User: The target is a DUF448 domain-containing protein from Chloroflexota, possibly just one domain of it.

Target sequence: MSTKEHVPERTCIACRQIKPKWELVRLVHTPKGDIEIDQRGKKPGRGAYLCKTRGCWELALARDRKNRLAHALRTEITPENRVTLAEYSKTLPSTAMAA

Starting nanobody, numbered sequentially along the chain: EVQLVESGGGLVEAGGSLRLSCVASGLTPDILFMAWFRQVPGQEREFVSHIMLAVGTTYYADSVKGRFTISRDNAKNAMYLQMNELKPDDTAVYYCAAGRFITRPRTKARGYDFWGQGTQVTVSS

Computed backbone of the complex, before any changes:
């Protein structure tokens, strides 16, 4: 019997699927002007969510899709920022994790 | 909270080698980078090397390239700086640093939020 509270859900900006927040990485554009990975989901600022999969990050960082991430974060994503984000994404699995 | 403790500094003759260690505790997944900086009294902290924790990608200041090697041991939450072919100009206090900012320069002190207390390296001629 499922009378429990809903799990907070968010949409991945790349694949557009709705998932529990803990399956997603939050990127945040903070009031101080920084872009950070927000592991706890509590940092103030404009957030965007991506699956914990390399494919979604590659899609979000692709040249023809870069405006979606910049728009979601309300900030420019410079080429240097994209390199750093791409390096981070290499730590993510190529497909959905079993866990 | 993130805590960084450096060790391994000392006195060494020019041409010699030294290995610095930085043991980290409290690292969280949003910590993306660790770095070595160095400082001579009266000067700003100078970038030496950084490593991206997730993939191990490294980068070095031109003045140390080919002589210094940054590495890490994930099991021990430790970062190392192997310093070979040391010169008197390498004399400084060496600092371990950690940071999480995608948008800040990784080669500047302002890109890093967490710092150790430093370890002295002195290279005699």
């Amino acid at each position: 019997m499922s009378t429990k509270e809903h799990v907070p859900e968010r949409t991945c900006i790349a694949c557009r699927q709705i998932k529990p927040k803990w399956e997603l990485v939050r990127l945040v554009h903070t009031p101080k002007g920084d872009i950070e990975i927000d592991q706890r989901g509590k940092k103030p600022g404009r957030g965007a969510y991506l699956c914990k999969t390399r494919g979604c990050w590659e899609l979000a960082l692709a040249r023809d899709r870069k405006n979606r991430l910049a728009h979601a974060l309300r900030t420019e994503i410079t080429p240097e920022n994209r390199v750093t984000l791409a390096e981070y994404s290499k730590t993510l699995p190529s497909t959905a994790m079993a866990a | 909270e993130v805590q960084l403790v450096e060790s391994g500094g000392g006195l060494v003759e020019a041409g010699g080698s030294l290995r610095l260690s930085c043991v980290a505790s409290g690292l969280t997944p949003d910590i993306l980078f660790m770095a070595w900086f160095r400082q001579v009294p009266g000067q700003e902290r100078e970038f030496v090397s950084h490593i991206m924790l997730a993939v191990g990608t490294t980068y070095y200041a031109d003045s140390v390239k080919g002589r210094f090697t940054i590495s890490r041991d994930n099991a021990k939450n430790a970062m190392y700086l192997q310093m070979n072919e040391l010169k008197p100009d390498d004399t400084a206090v060496y600092y371990c640093a950690a940071g999480r900012f995608i948008t800040r320069p990784r080669t500047k002190a302002r890109g890093y939020d967490f710092w150790g207390q430093g370890t002295q390296v002195t290279v005699s001629s």

Reply: All the structures and binding outcomes here are computed predictions rather than measurements.

User: The first trial is R106N in the binder's CDR3, where the arginine only grazes target T84. What happens?

Reply: Predicted affinity falls sharply, and no reliable pose emerges. So faint a contact doesn't explain the loss, though the arginine's length or charge may matter. The start remains the working design.

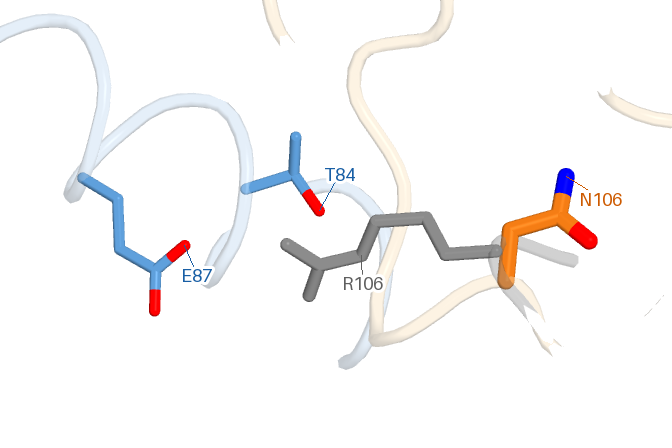
R106N laid onto the earlier pose near T84 and E87, with the old side chain gray, the new one orange and target residues blue. Each close-up shows one of several predicted models, with close polar atoms joined by dashes; a bond that most other predictions lack is treated as absent in the text.

User: What about F33W in CDR1? The phenylalanine rests against T84 on a target helix.

Reply: The modelled interaction gets weaker, so F33 stays. The binder's placement becomes uncertain, perhaps because tryptophan's larger ring fits poorly against the helix.

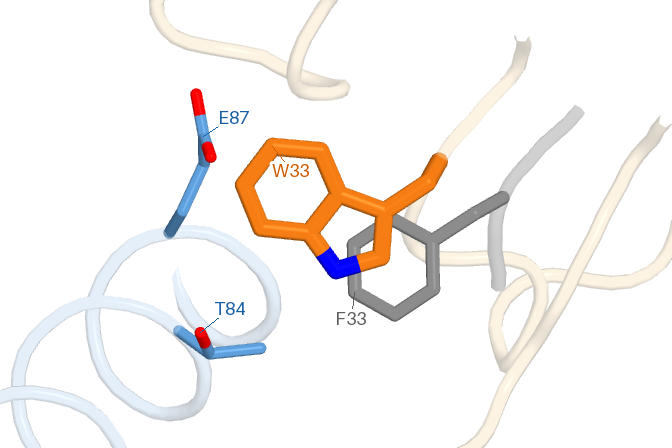
F33W beside target T84 and E87.

User: Suppose V55F comes with T103Y. V55 in CDR2 touches target E87 and K90, while T103 in CDR3 lies against target D34 and I35, hydrogen-bonding to D34 and the I35 backbone.

Reply: The pair is predicted to be very harmful and is dropped. There is no dependable pose to inspect. Either ring could crowd the interface, and tyrosine probably cannot reproduce threonine's short-range hydrogen bonds.

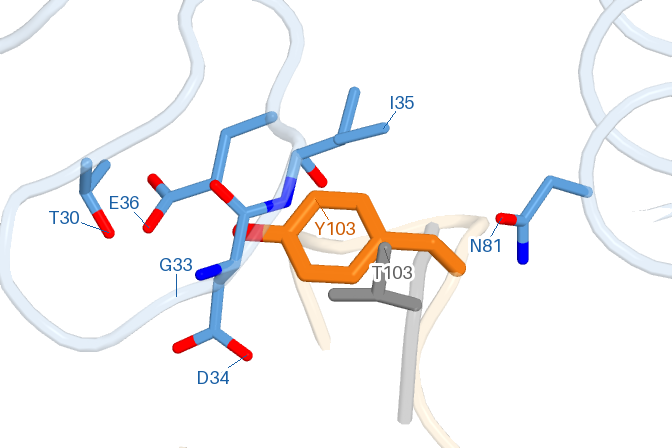
T103Y laid onto the earlier pose near target D34, I35 and E36.

User: How do F101A and R106L fare together? F101 in CDR3 covers target D34 and E36, and R106 brushes target T84.

Reply: Predicted affinity falls, the pose is unresolved, and neither is kept. Alanine removes a broad packing surface and leucine removes a charge, so either could be responsible.

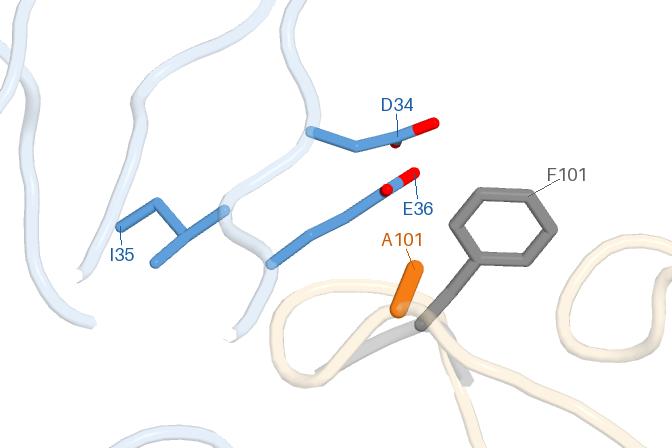
F101A beside target D34, I35 and E36.

User: And V55G with I102T? V55 meets target E87 and K90. I102 in CDR3 bonds backbone to backbone with target I35 and nestles among I35, E36, N81, T84 and L85.

Reply: This weakens the modelled interaction and is set aside, with no clear pose. Both replacements remove hydrophobic surface, which may cost packing, but their effects can't be separated.

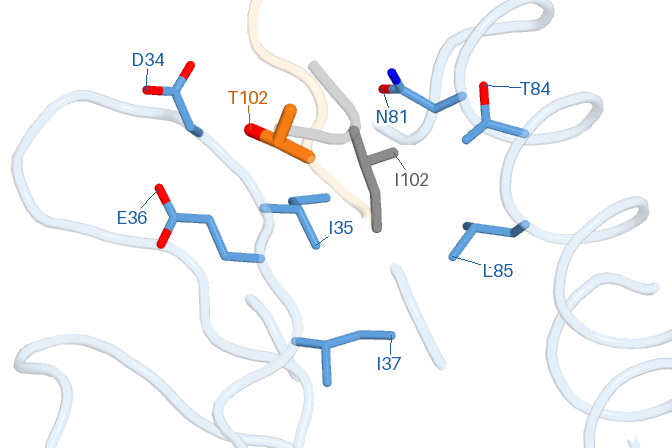
I102T among target I35, N81, T84 and L85.

User: Another trial pairs L32G with I102Y. L32 in CDR1 leans on target Y88, and I102 sits between the target's I35 strand and T84 helix.

Reply: Predicted affinity drops steeply, so both are discarded. The binder finds no convincing position. Glycine may leave a gap beside Y88, and tyrosine may overfill the space that holds isoleucine.

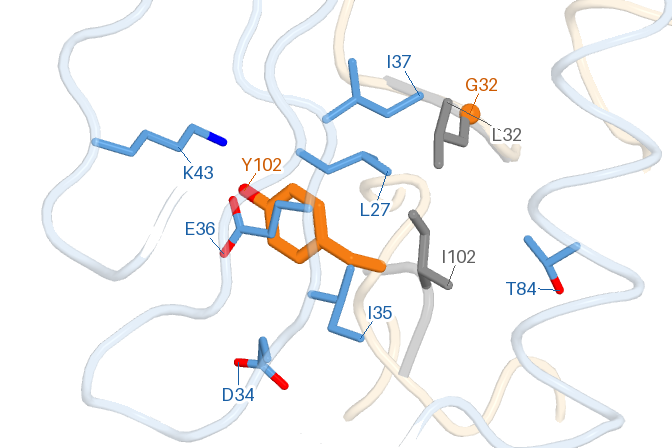
I102Y and L32G laid onto the earlier pose near target I35, I37 and T84.

User: What about L32I plus R106P, again changing the residues that touch target Y88 and skim target T84?

Reply: The modelled interaction is weaker, without a trustworthy pose, and the start still stands. Isoleucine branches closer to the backbone than leucine, while proline removes a charge and constrains CDR3. Either could disturb the fit.

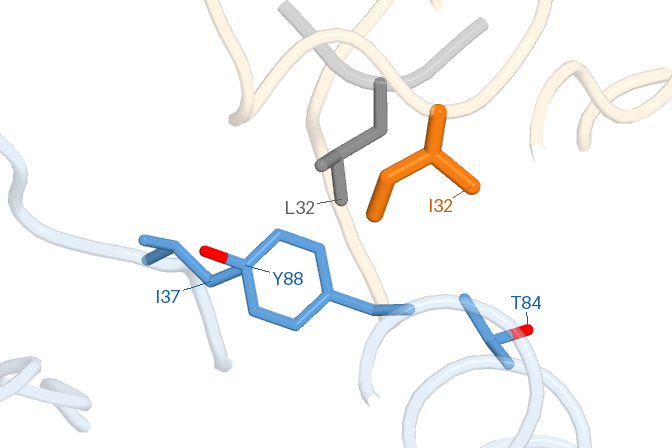
L32I near target I37, T84 and Y88.

User: What does I31T do? This CDR1 isoleucine has no lasting contact with the target.

Reply: Predicted affinity rises substantially, and this becomes the working design. T31 makes no lasting contact either. Elsewhere, binder R100 gains packing against target E36, while binder V55 and R104 lose packing against target E87 and D34, respectively. Those shifts don't explain the gain. A smaller, polar residue may help CDR1 settle.

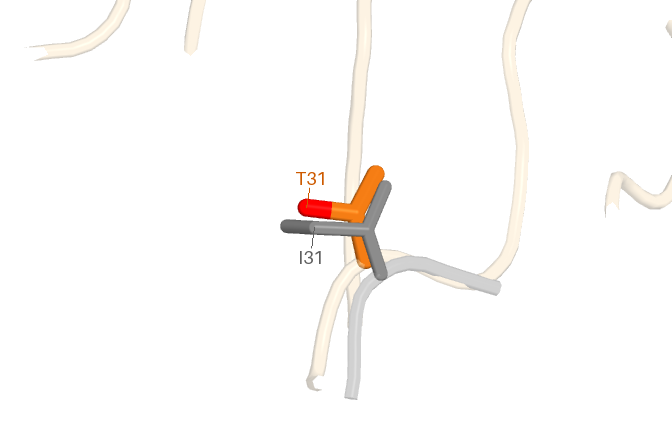
I31T, with no target residue near enough to be drawn.

User: With T31 in place, consider A54K and R100F. A54 in CDR2 touches target T91. R100 in CDR3 packs and forms a salt bridge with target E36, but lies near the like-charged target K43.

Reply: Together they make the modelled interaction much weaker, and neither is retained. K54 only grazes target Q39, F100 hardly reaches target E36, and binder V55 loses target K90. A long, positive lysine may suit the helix near K90 poorly, though the lost salt bridge could also count.

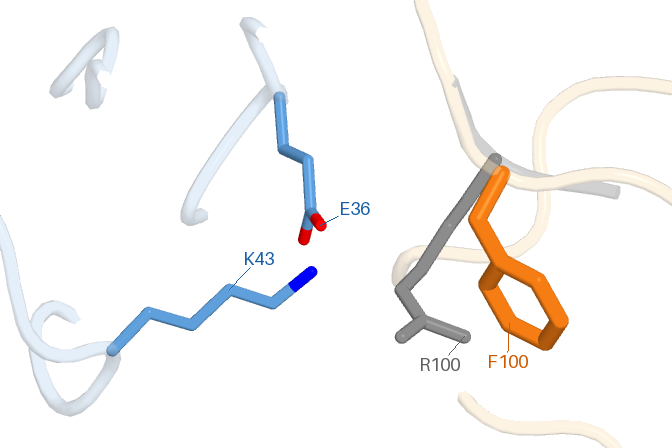
R100F beside target E36 and K43.

User: How about L32K with I102S? L32 now contacts target I37 and Y88. I102 touches target I35, N81, T84 and L85, with backbone hydrogen bonds to I35 and N81.

Reply: A large fall in predicted affinity leaves the working design unchanged. No pose is credible. Both replacements put polar groups against largely hydrophobic surfaces, which is a plausible cause.

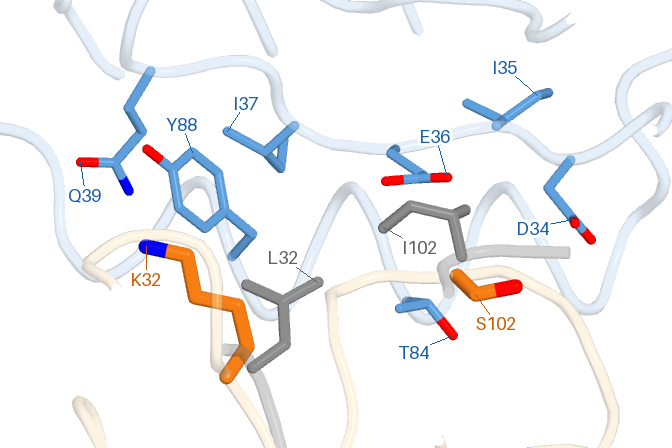
I102S and L32K laid onto the earlier pose near target I35, I37, T84 and Y88.

User: What of F101L and I102M? F101 lies over target D34 and E36, and I102 is tucked against target I35, N81, T84 and L85.

Reply: They are predicted to be strongly harmful and aren't carried forward. The pose is again uncertain. Both side chains remain hydrophobic, so shape probably matters at one or both positions.

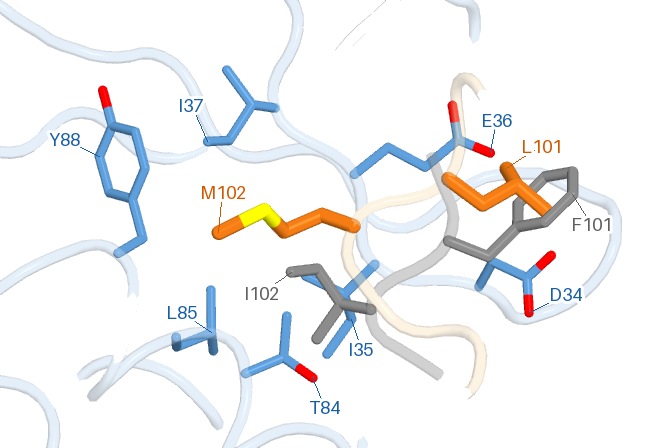
I102M and F101L near target D34, I35, E36 and L85.

User: Now R100F comes with D113A. R100 has its salt bridge to target E36 and sits near target K43, while D113 in CDR3 has no regular target contact.

Reply: The modelled interaction gets stronger, and both join T31 in the working design. F100 packs against target E36, and A113 makes no regular contact. Binder D30 gains packing with target Q39, and binder R104 regains it with target D34.

Phenylalanine gives up the salt bridge but avoids repulsion from K43, and losing D113 may alter the loop. Neither can be credited alone. The result does suggest that A54K was the liability in the earlier pairing.

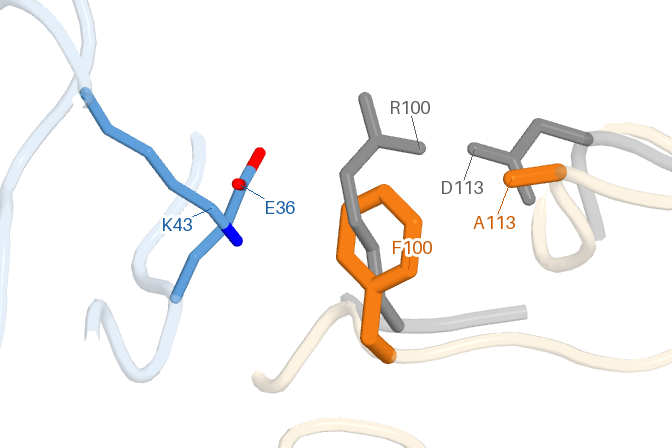
R100F and D113A, with target E36 and K43.

User: What happens with P29I in CDR1, where the proline just brushes target Q39?

Reply: It is predicted to be harmless, with affinity about level, and isn't adopted. I29 packs against target Q39 and hydrogen-bonds to it through its backbone, which is possible because isoleucine has the amide hydrogen that proline lacks. Binder V55 loses target K90, perhaps offsetting that gain.

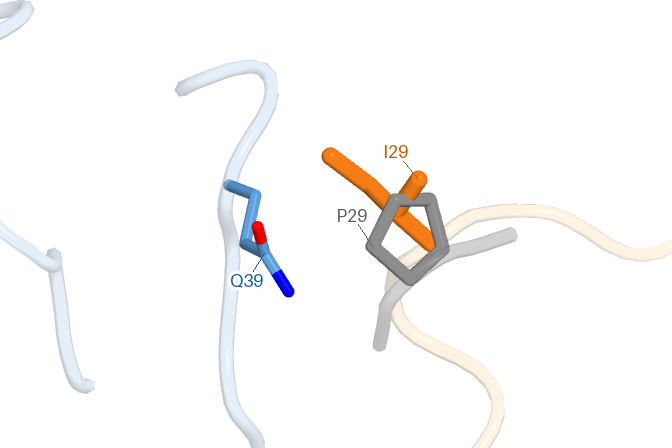
P29I beside target Q39.

User: And R106N on this working design, where R106 forms a salt bridge with target E87?

Reply: Predicted affinity falls a long way, so arginine stays. N106 has no persistent contact, and binder D30 and V55 lose their packing with target Q39 and K90, respectively. Short, neutral asparagine cannot replace the salt bridge. Every variant lacking R106 has fared worse, consistent with a need for reach and positive charge.

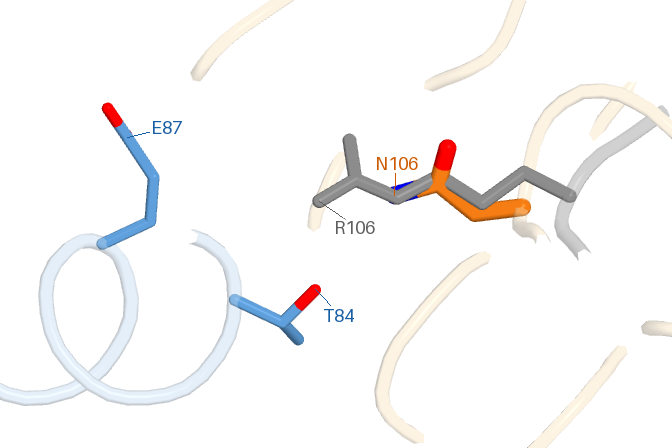
R106N near target T84 and E87.

User: What about L32P? The leucine spans target I37 and Y88.

Reply: The modelled interaction becomes far weaker, and L32 is retained. Proline still touches target Y88 but misses I37, which binder I102 now contacts. Binder D30 also loses its salt bridge with target K43. Proline probably lacks leucine's reach and may bend CDR1.

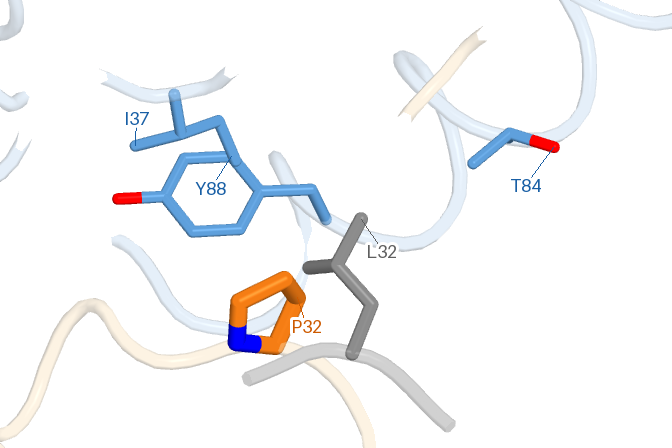
L32P near target I37, T84 and Y88.

User: Take V55P with I102L. V55 touches target K90, and I102 has its backbone bond to target I35 and its packing against I35, N81, T84 and L85.

Reply: The combination is predicted to be severely harmful and is left out. No firm pose results. Proline might distort CDR2 or leucine might fit badly, and this trial can't tell which.

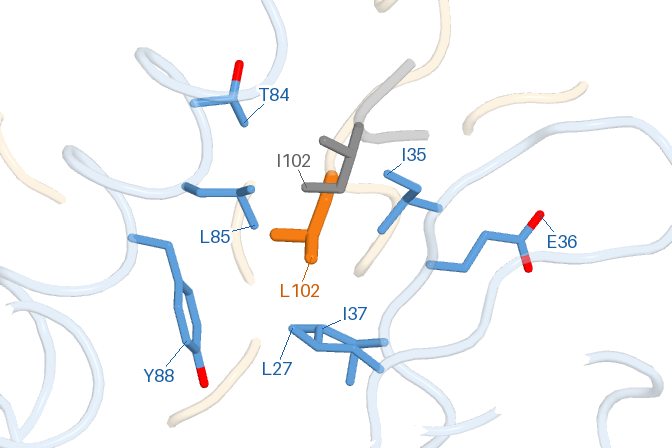
I102L, from the paired trial, among target I35, I37, T84 and L85.

User: And I102L alone, changing that same residue between target I35 and L85?

Reply: Predicted affinity plunges, with no reliable pose, so I102 stays. This replacement could account for the previous loss by itself. Leucine is the same size as isoleucine, which suggests that branching next to the backbone matters, both for fit and for holding a strand-like shape against target I35. Threonine branches there too, but is smaller and polar.

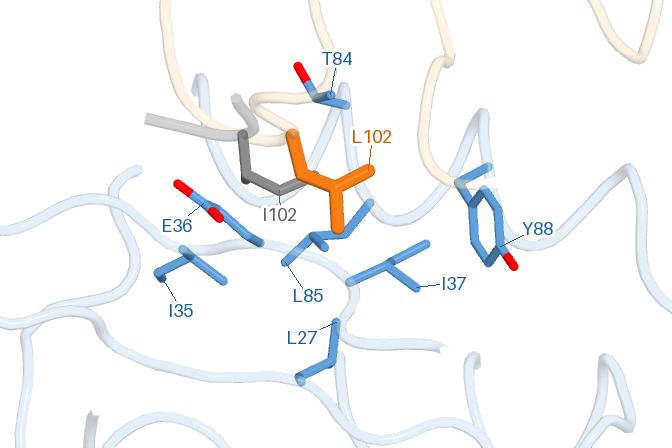
I102L alone among target I35, I37, T84 and L85.

User: Which design is best overall?

Reply: It carries I31T, R100F and D113A. Its predicted affinity is much higher than the start's, although the modelled interface is only moderately certain.

Final sequence: EVQLVESGGGLVEAGGSLRLSCVASGLTPDTLFMAWFRQVPGQEREFVSHIMLAVGTTYYADSVKGRFTISRDNAKNAMYLQMNELKPDDTAVYYCAAGFFITRPRTKARGYAFWGQGTQVTVSS

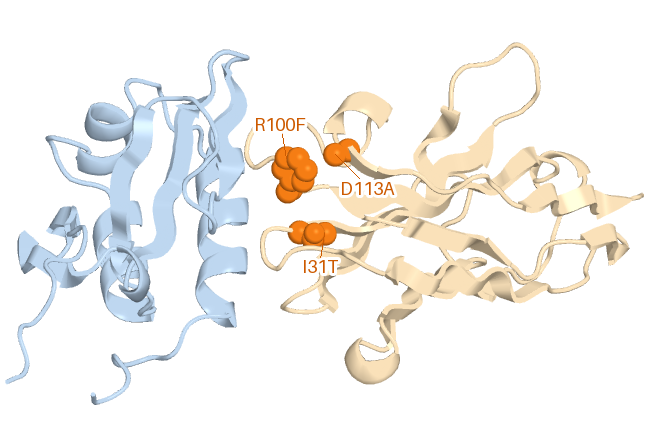
The final complex, with the target pale blue, the binder pale orange and side chains that differ from the start as orange spheres.

User: What does this target want from a binder?

Reply: The predictions favor a CDR3 that lies along the target's D34 to E36 strand and reaches the neighboring helix. Single replacements give the clearest support for isoleucine at binder position 102, arginine at 106 for target E87, leucine at 32 for target I37 and Y88, and phenylalanine rather than tryptophan at 33 for target T84. Threonine is strongly favored over isoleucine at 31, apparently indirectly.

Paired trials give less direct support for aromatic F101, small hydrogen-bonding T103, compact A54 and V55, and F100 together with A113. Binder D30 and R104 form salt bridges with target K43 and D34, but their importance is untested. Position 29 tolerates isoleucine.

The predictions argue against losing R106's long, charged side chain, placing proline at 32, enlarging F33, and probably putting lysine at 54. Above all, they favor leaving I102 in place, since even leucine is a poor substitute.